Changing a nanobody against an Aeromonas UPF0033 protein

The target is a UPF0033 domain-containing protein from Aeromonas.

Target sequence: MERVDLRALRCPEPLIRVKLWLREAATGETRELLLSDPGSRRDIPRYLTRMGHHWETCEESADHLHLRVQVCHKELL

Starting nanobody, numbered sequentially like the target: QVQLVESGGGLVQAGGSLRLSCAASRRTFSDYTIAWFRQAPGKEREFVAKINGSDGSTTYGDSVKGRFTISRDNAEYLVYLQMDSLKPEDTAVYYCAADAMPFGYDLPESYDYWGQGTQVTVSS

Structure prediction before any mutation:
């Protein structure tokens, strides 16, 4: 499983990187994300949920969020 | 899937007006940020205007401020770009784009869905 470290990036760059990945990723594909920017820590889980992807917290602290993401493309009507 | 269809492009004389429309096929569209971008031949896509889904706030590119107005009809899933005082420099393909997040950015890469574009040509 690929682990992508986005902690050095600030909003909106982490979210953009995630969107670009999701556009190319197949359903079932997984990735772990490391985040620190407060905006990104708030917005990335919200985006994943809104687009129908699965995610879970592997570890969370005051300075970092570690997510595991599983891609689930849904048809939106 | 979210589909975006632009219309209203055409040929207009400098100083004239034109209204572009962006139609969406999805009823939950009202929370999305909708933006217009444009691309002239040989240039990168340029941010024109956006309307945020969260609070309806609008932002305009510097080159169009005071001349263009973006508005939204959430009941019909329509977004308009009213273009007044058109200049030859406004000639471009105009694209409608949608960001699933209610606060969008001026960056094309942040937009999740794109229309195919409509040509606007402003003659001198």
């Amino acid at each position: 499983m690929e682990r992508v470290d986005l902690r050095a990036l600030r909003c909106p760059e982490p979210l953009i990187r995630v969107k670009l990945w999701l556009r190319e990723a197949a359903t079932g594909e997984t990735r772990e994300l490391l985040l620190s920017d407060p905006g990104s820590r708030r917005d990335i889980p919200r985006y994943l949920t809104r687009m129908g992807h699965h995610w879970e917290t592997c570890e969370e602290s005051a300075d970092h969020l570690h997510l595991r993401v599983q891609v689930c493309h849904k048809e939106l009507l | 899937q979210v589909q975006l269809v632009e219309s209203g492009g055409g040929l207009v004389q400098a100083g004239g007006s034109l209204r572009l429309s962006c139609a969406a096929s999805r009823r939950t569209f009202s929370d999305y940020t909708i933006a217009w971008f444009r691309q002239a031949p040989g240039k990168e896509r340029e941010f024109v205007a956006k309307i945020n889904g969260s609070d309806g706030s609008t932002t305009y590119g510097d080159s169009v401020k005071g001349r263009f107005t973006i508005s939204r009809d959430n009941a019909e899933y329509l977004v308009y770009l009213q273009m007044d005082s058109l200049k030859p420099e406004d000639t471009a393909v105009y694209y409608c784009a949608a960001d699933a997040m209610p606060f969008g950015y001026d960056l094309p890469e942040s937009y999740d869905y794109w229309g195919q574009g409509t040509q606007v040509t402003v003659s001198s």

The structures here are computed rather than measured, so every effect on binding is a prediction.

Q: What does Y113W do in the nanobody's CDR3 loop?

A: The modelled interaction gets stronger. Tyrosine only grazes the target's M51, whereas tryptophan packs against it, probably because the larger ring reaches the hydrophobic methionine more fully. W113 joins the working design.

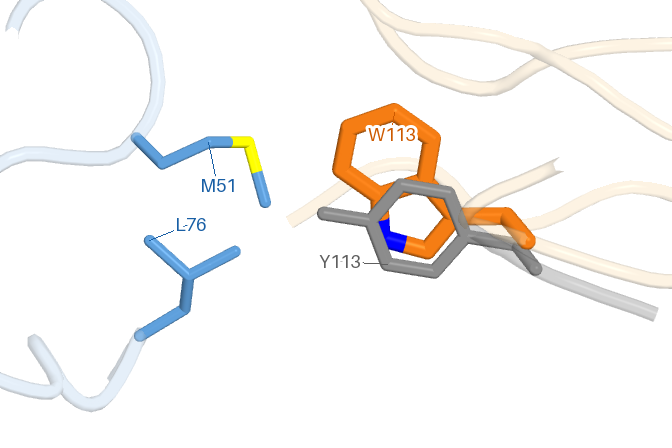
Y113W near target M51 and L76, with the old side chain gray, the new one orange and target residues blue. Dashes in these pictures mark polar contacts in a single prediction; the text follows the consensus of the predictions, so the two can differ.

Q: How does D99Y fare, also in CDR3?

A: It greatly weakens the modelled interaction. A salt bridge to target K19 gives way to packing on L15 and Y47. Elsewhere, the nanobody's D31 and Y105 gain contacts, but its A100 leaves Y47, and its E109 and Y111 lose their backbone hydrogen bonds to target R23. The gains apparently cannot repay these losses, and D99 stays.

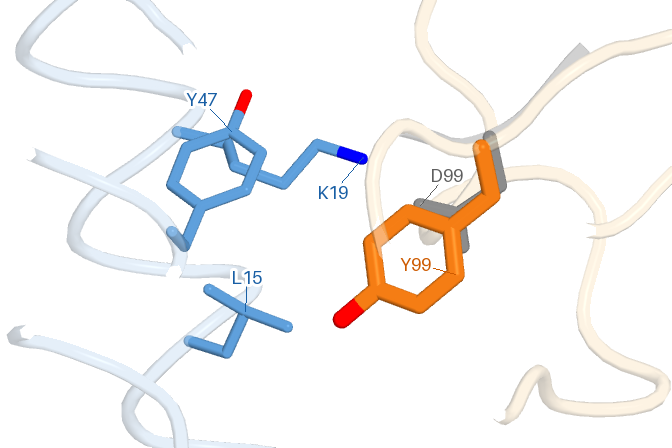
D99Y with target L15, K19 and Y47.

Q: What comes of P102E in the same loop?

A: The modelled interaction strengthens. Proline barely reaches target R46, while glutamate forms salt bridges with both R46 and R50. Its negative charge seems well matched to these arginines, which lie one helical turn apart. E102 is carried forward.

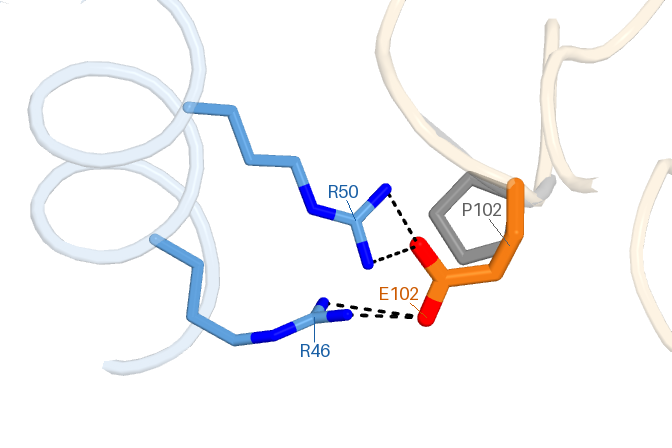
P102E beside target R46 and R50.

Q: What happens with E102G?

A: This gives a weaker modelled interaction. Glycine has no side chain to pair with the target's arginines and holds no steady contact. The nanobody's F103 picks up packing on target L15, while its M101 loses D43. The missing salt bridges are the likeliest cause, and E102 remains.

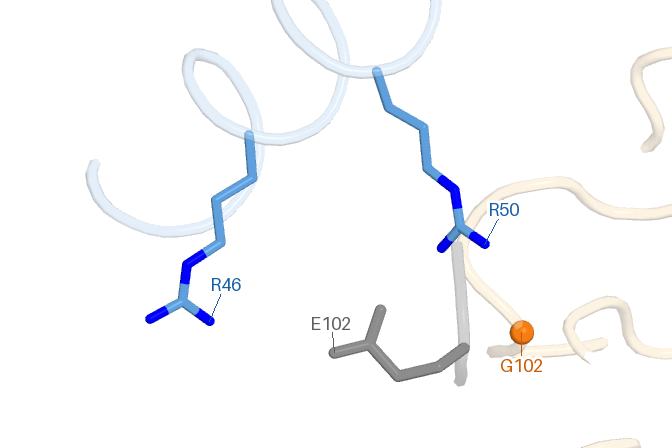
E102G with target R46 and R50.

Q: And with E102W?

A: The modelled interaction is weaker than with glutamate. Tryptophan packs against target R46, as aromatic rings often do with arginine, but that appears to be worth less than the charge pairing it replaces. The change is dropped.

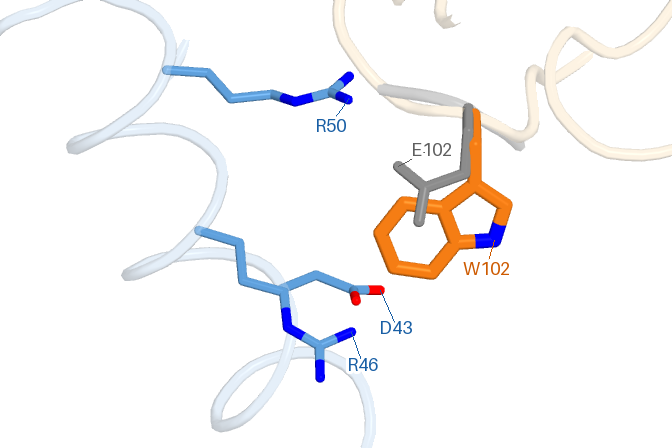
E102W among target D43, R46 and R50.

Q: What does D31E do in CDR1?

A: The modelled interaction stays about the same. In the working design, aspartate only brushes target R50, and the longer glutamate does no more. D31 is retained.

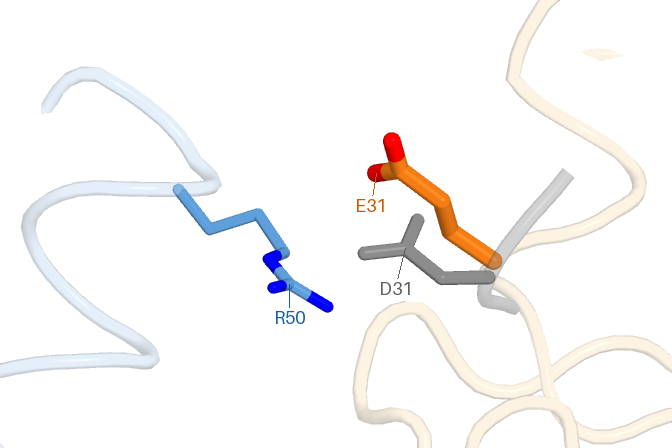
D31E near target R50.

Q: How about F103Y in CDR3?

A: It makes little difference to the modelled interaction. Neither ring touches the target steadily, so the added hydroxyl presumably finds no partner there. F103 stays.

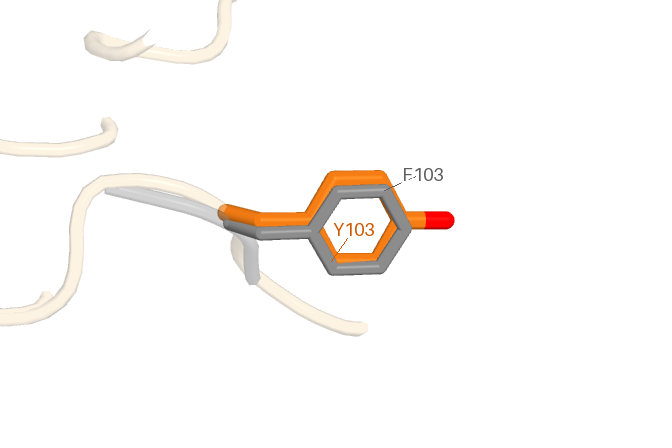
F103Y, with no target residue close enough to draw.

Q: Returning to position 102, what does E102F do?

A: The modelled interaction becomes much weaker. The salt bridges to target R46 and R50 vanish, leaving a glancing contact with R50. Unlike tryptophan, phenylalanine does not pack on R46, though the contacts do not explain why it fares worse than glycine. The working design keeps E102.

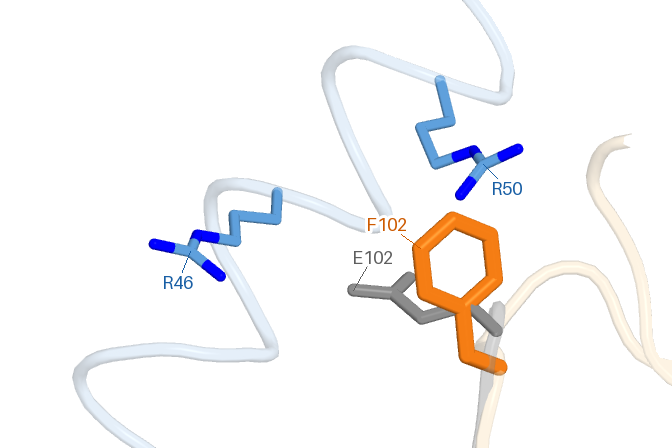
E102F beside target R46 and R50.

Q: What follows from A100D in CDR3?

A: A far weaker modelled interaction results. Alanine packs on target Y47 and makes a backbone hydrogen bond to R50. Aspartate loses both and merely skims Y47, R50 and M51. Despite the nearby arginine, this spot may be too snug and nonpolar for a carboxylate, so A100 stays.

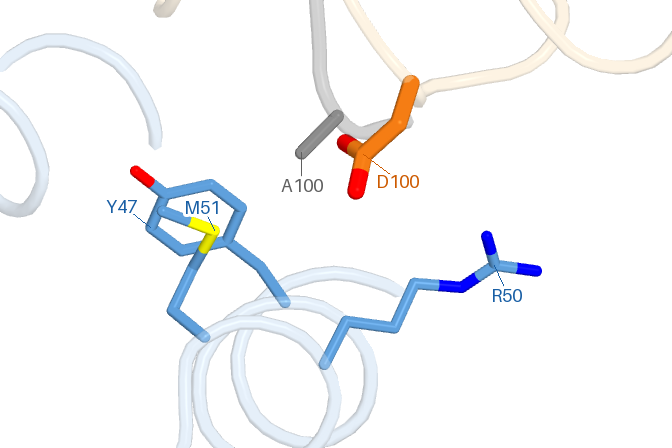
A100D with target Y47, R50 and M51.

Q: What about A100Y?

A: It weakens the modelled interaction sharply. Tyrosine packs on target R50 and M51, but alanine's backbone hydrogen bond and Y47 contact disappear, and the nanobody's D112 also stops packing on Y47. Both replacements are larger than alanine, suggesting that a small residue lets the loop sit close. A100 is kept.

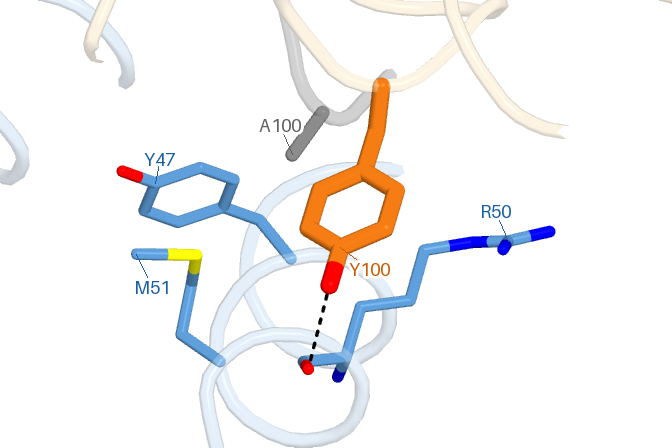
A100Y with target Y47, R50 and M51.

Q: What is the effect of D112A in CDR3?

A: The modelled interaction is far weaker, and the complex can no longer be placed with confidence. Aspartate forms salt bridges with target K19 and R23, and both hydrogen-bonds to and packs on Y47. Alanine cannot supply those polar bonds, which suggests that D112 is an anchor. It stays.

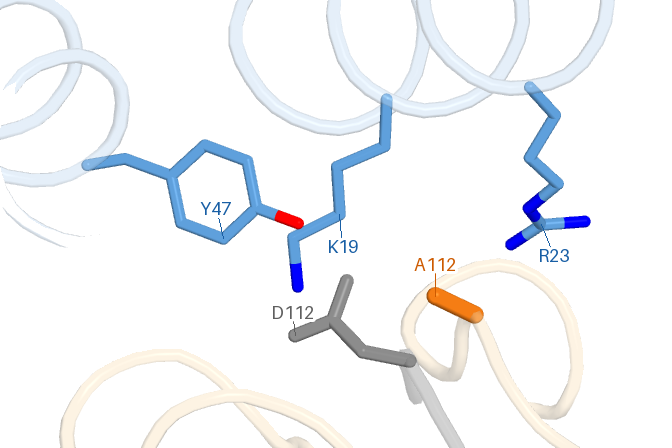
D112A with target K19, R23 and Y47.

Q: How does R26S in CDR1 turn out?

A: The modelled interaction is essentially unchanged. Arginine grazes L76 and L77 at the target's C-terminus, and serine grazes only L77. Such light contacts probably count for little, and R26 remains.

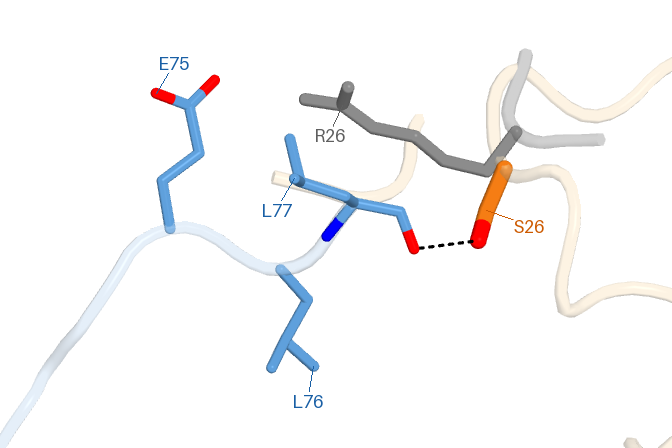
R26S near target E75, L76 and L77.

Q: What does S110I do in CDR3?

A: The modelled interaction gets weaker. Isoleucine keeps serine's packing on target I16 and its backbone hydrogen bond to K19, so the contacts offer no explanation. Crowding by the branched side chain is one possibility. S110 is retained.

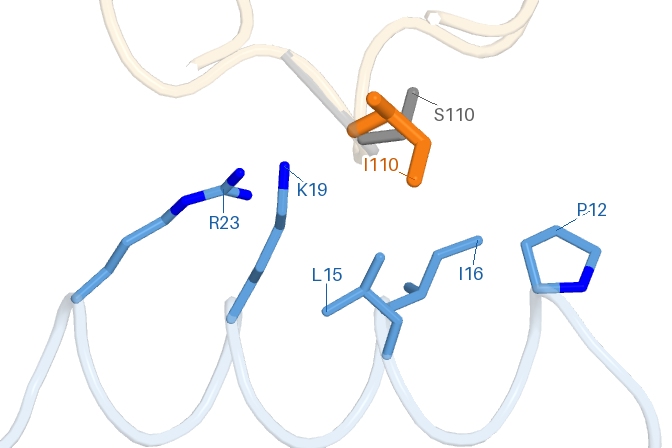
S110I among target P12, L15, I16, K19 and R23.

Q: And S110E?

A: The modelled interaction weakens. The backbone hydrogen bond to target K19 survives, but packing on I16 is lost, and no salt bridge forms with K19 or R23. Like isoleucine, glutamate may be too large here. Serine stays.

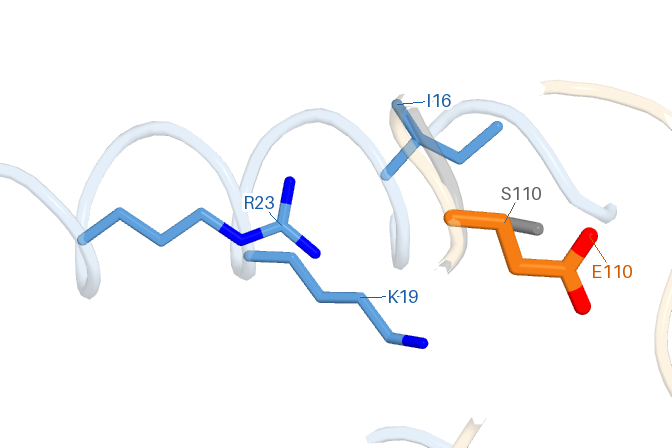
S110E with target I16, K19 and R23.

Q: What happens with F29Y in CDR1?

A: There is no real shift in the modelled interaction. Neither phenylalanine nor tyrosine makes lasting contact with the target, and F29 is left in place.

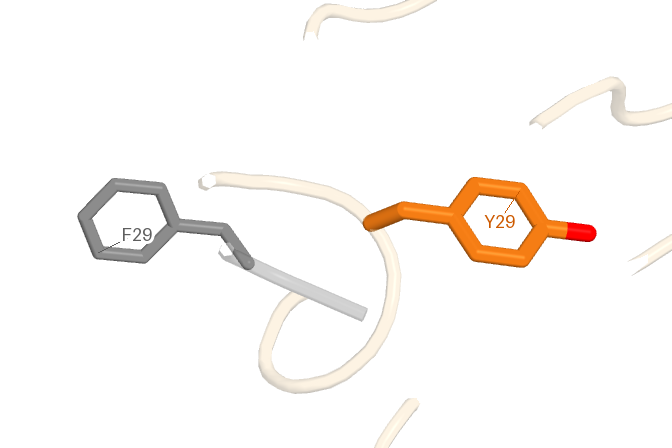
F29Y, with the old nanobody laid onto the new pose and no target residue close enough to draw.

Q: How does L107F fare in CDR3?

A: It makes the modelled interaction stronger. Leucine only brushes target P12 and I16, whereas phenylalanine packs on I16. The broader ring probably covers this hydrophobic side chain better. F107 enters the working design.

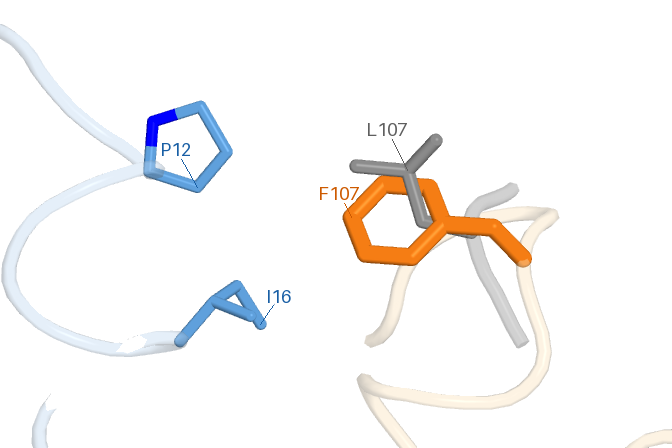
L107F beside target P12 and I16.

Q: What does S110K do in this working design?

A: The modelled interaction gets much weaker, with no reliable placement of the nanobody. Serine's contact at this point is its backbone hydrogen bond to target K19. Lysine is another larger replacement, and repulsion from K19 could add to any crowding, though the uncertain structure cannot confirm this. S110 remains.

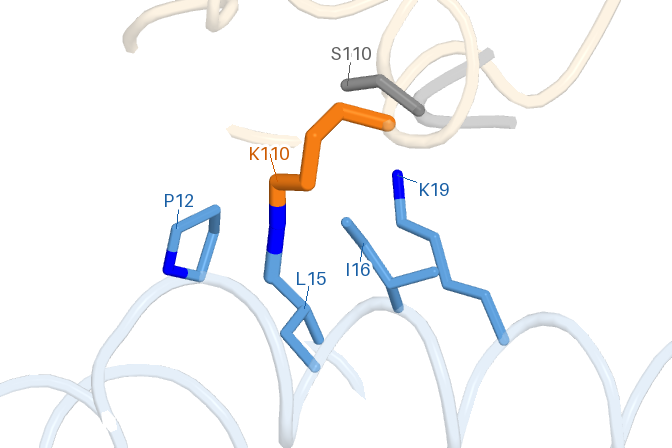
S110K among target P12, L15, I16 and K19.

Q: What comes of M101F in CDR3?

A: The modelled interaction weakens greatly. Methionine packs on target D43, R46 and Y47. Phenylalanine keeps D43 and gains L15 but loses R46 and Y47, while the nanobody's E109 comes off target L20. A flexible chain seems to fit here better than a rigid ring, so M101 stays.

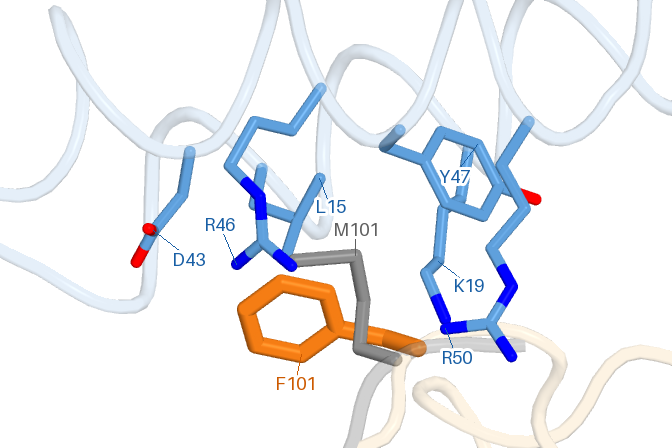
M101F among target L15, K19, D43, R46, Y47 and R50.

Q: What does E109K do in the same loop?

A: The modelled interaction holds about level. Both residues pack on target L20 and make a backbone hydrogen bond to R23, and lysine also packs on I16. These contacts need no particular charge, which may be why the reversal is tolerated. E109 is kept.

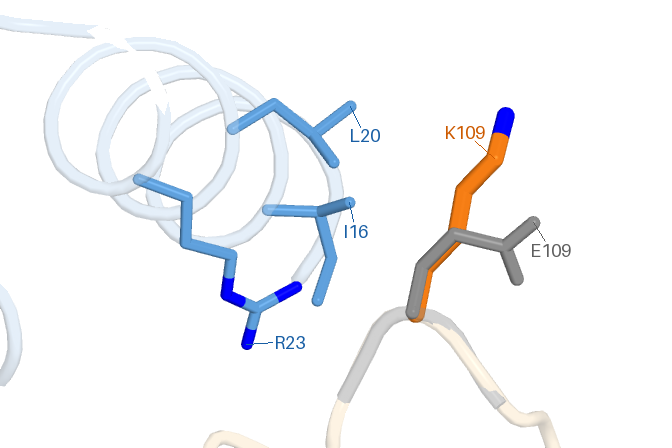
E109K with target I16, L20 and R23.

Q: Which design comes out best overall?

A: The one carrying Y113W+P102E+L107F. Its modelled interaction is far stronger than the starting nanobody's, and its interface is predicted with confidence.

Final nanobody: QVQLVESGGGLVQAGGSLRLSCAASRRTFSDYTIAWFRQAPGKEREFVAKINGSDGSTTYGDSVKGRFTISRDNAEYLVYLQMDSLKPEDTAVYYCAADAMEFGYDFPESYDWWGQGTQVTVSS

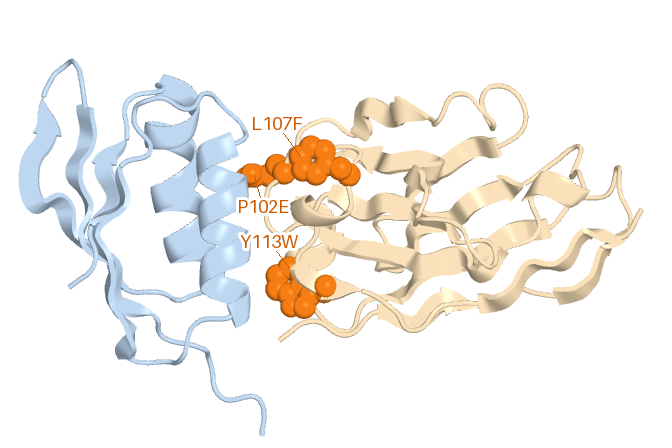
The final complex, with the target pale blue, the nanobody pale orange and the side chains that differ from the start as orange spheres.

Q: What does this target want from a binder?

A: The predictions favor a CDR3 that brings acidic side chains to the target's positively charged helical surface. The nanobody's D99 pairs with K19, its E102 with R46 and R50, and its D112 with K19 and R23 while also bonding to Y47. Around these, they favor hydrophobic packing, with large rings at 107 and 113 against target I16 and M51, and flexible methionine at 101 along D43, R46 and Y47. The nanobody's Y105 also rests on target P12, and its Y111 backbone bonds to R23, though neither is varied here.

Small residues are favored at nanobody positions 100 and 110, where the backbone hydrogen-bonds to target R50 and K19 respectively. The changes tried at 26, 29, 31, 103 and 109 have little predicted effect. The models argue against removing the acids at 99, 102 or 112, putting a rigid ring at 101, and enlarging or charging 100 or 110, even with an acid that looks suited to a positive neighbor.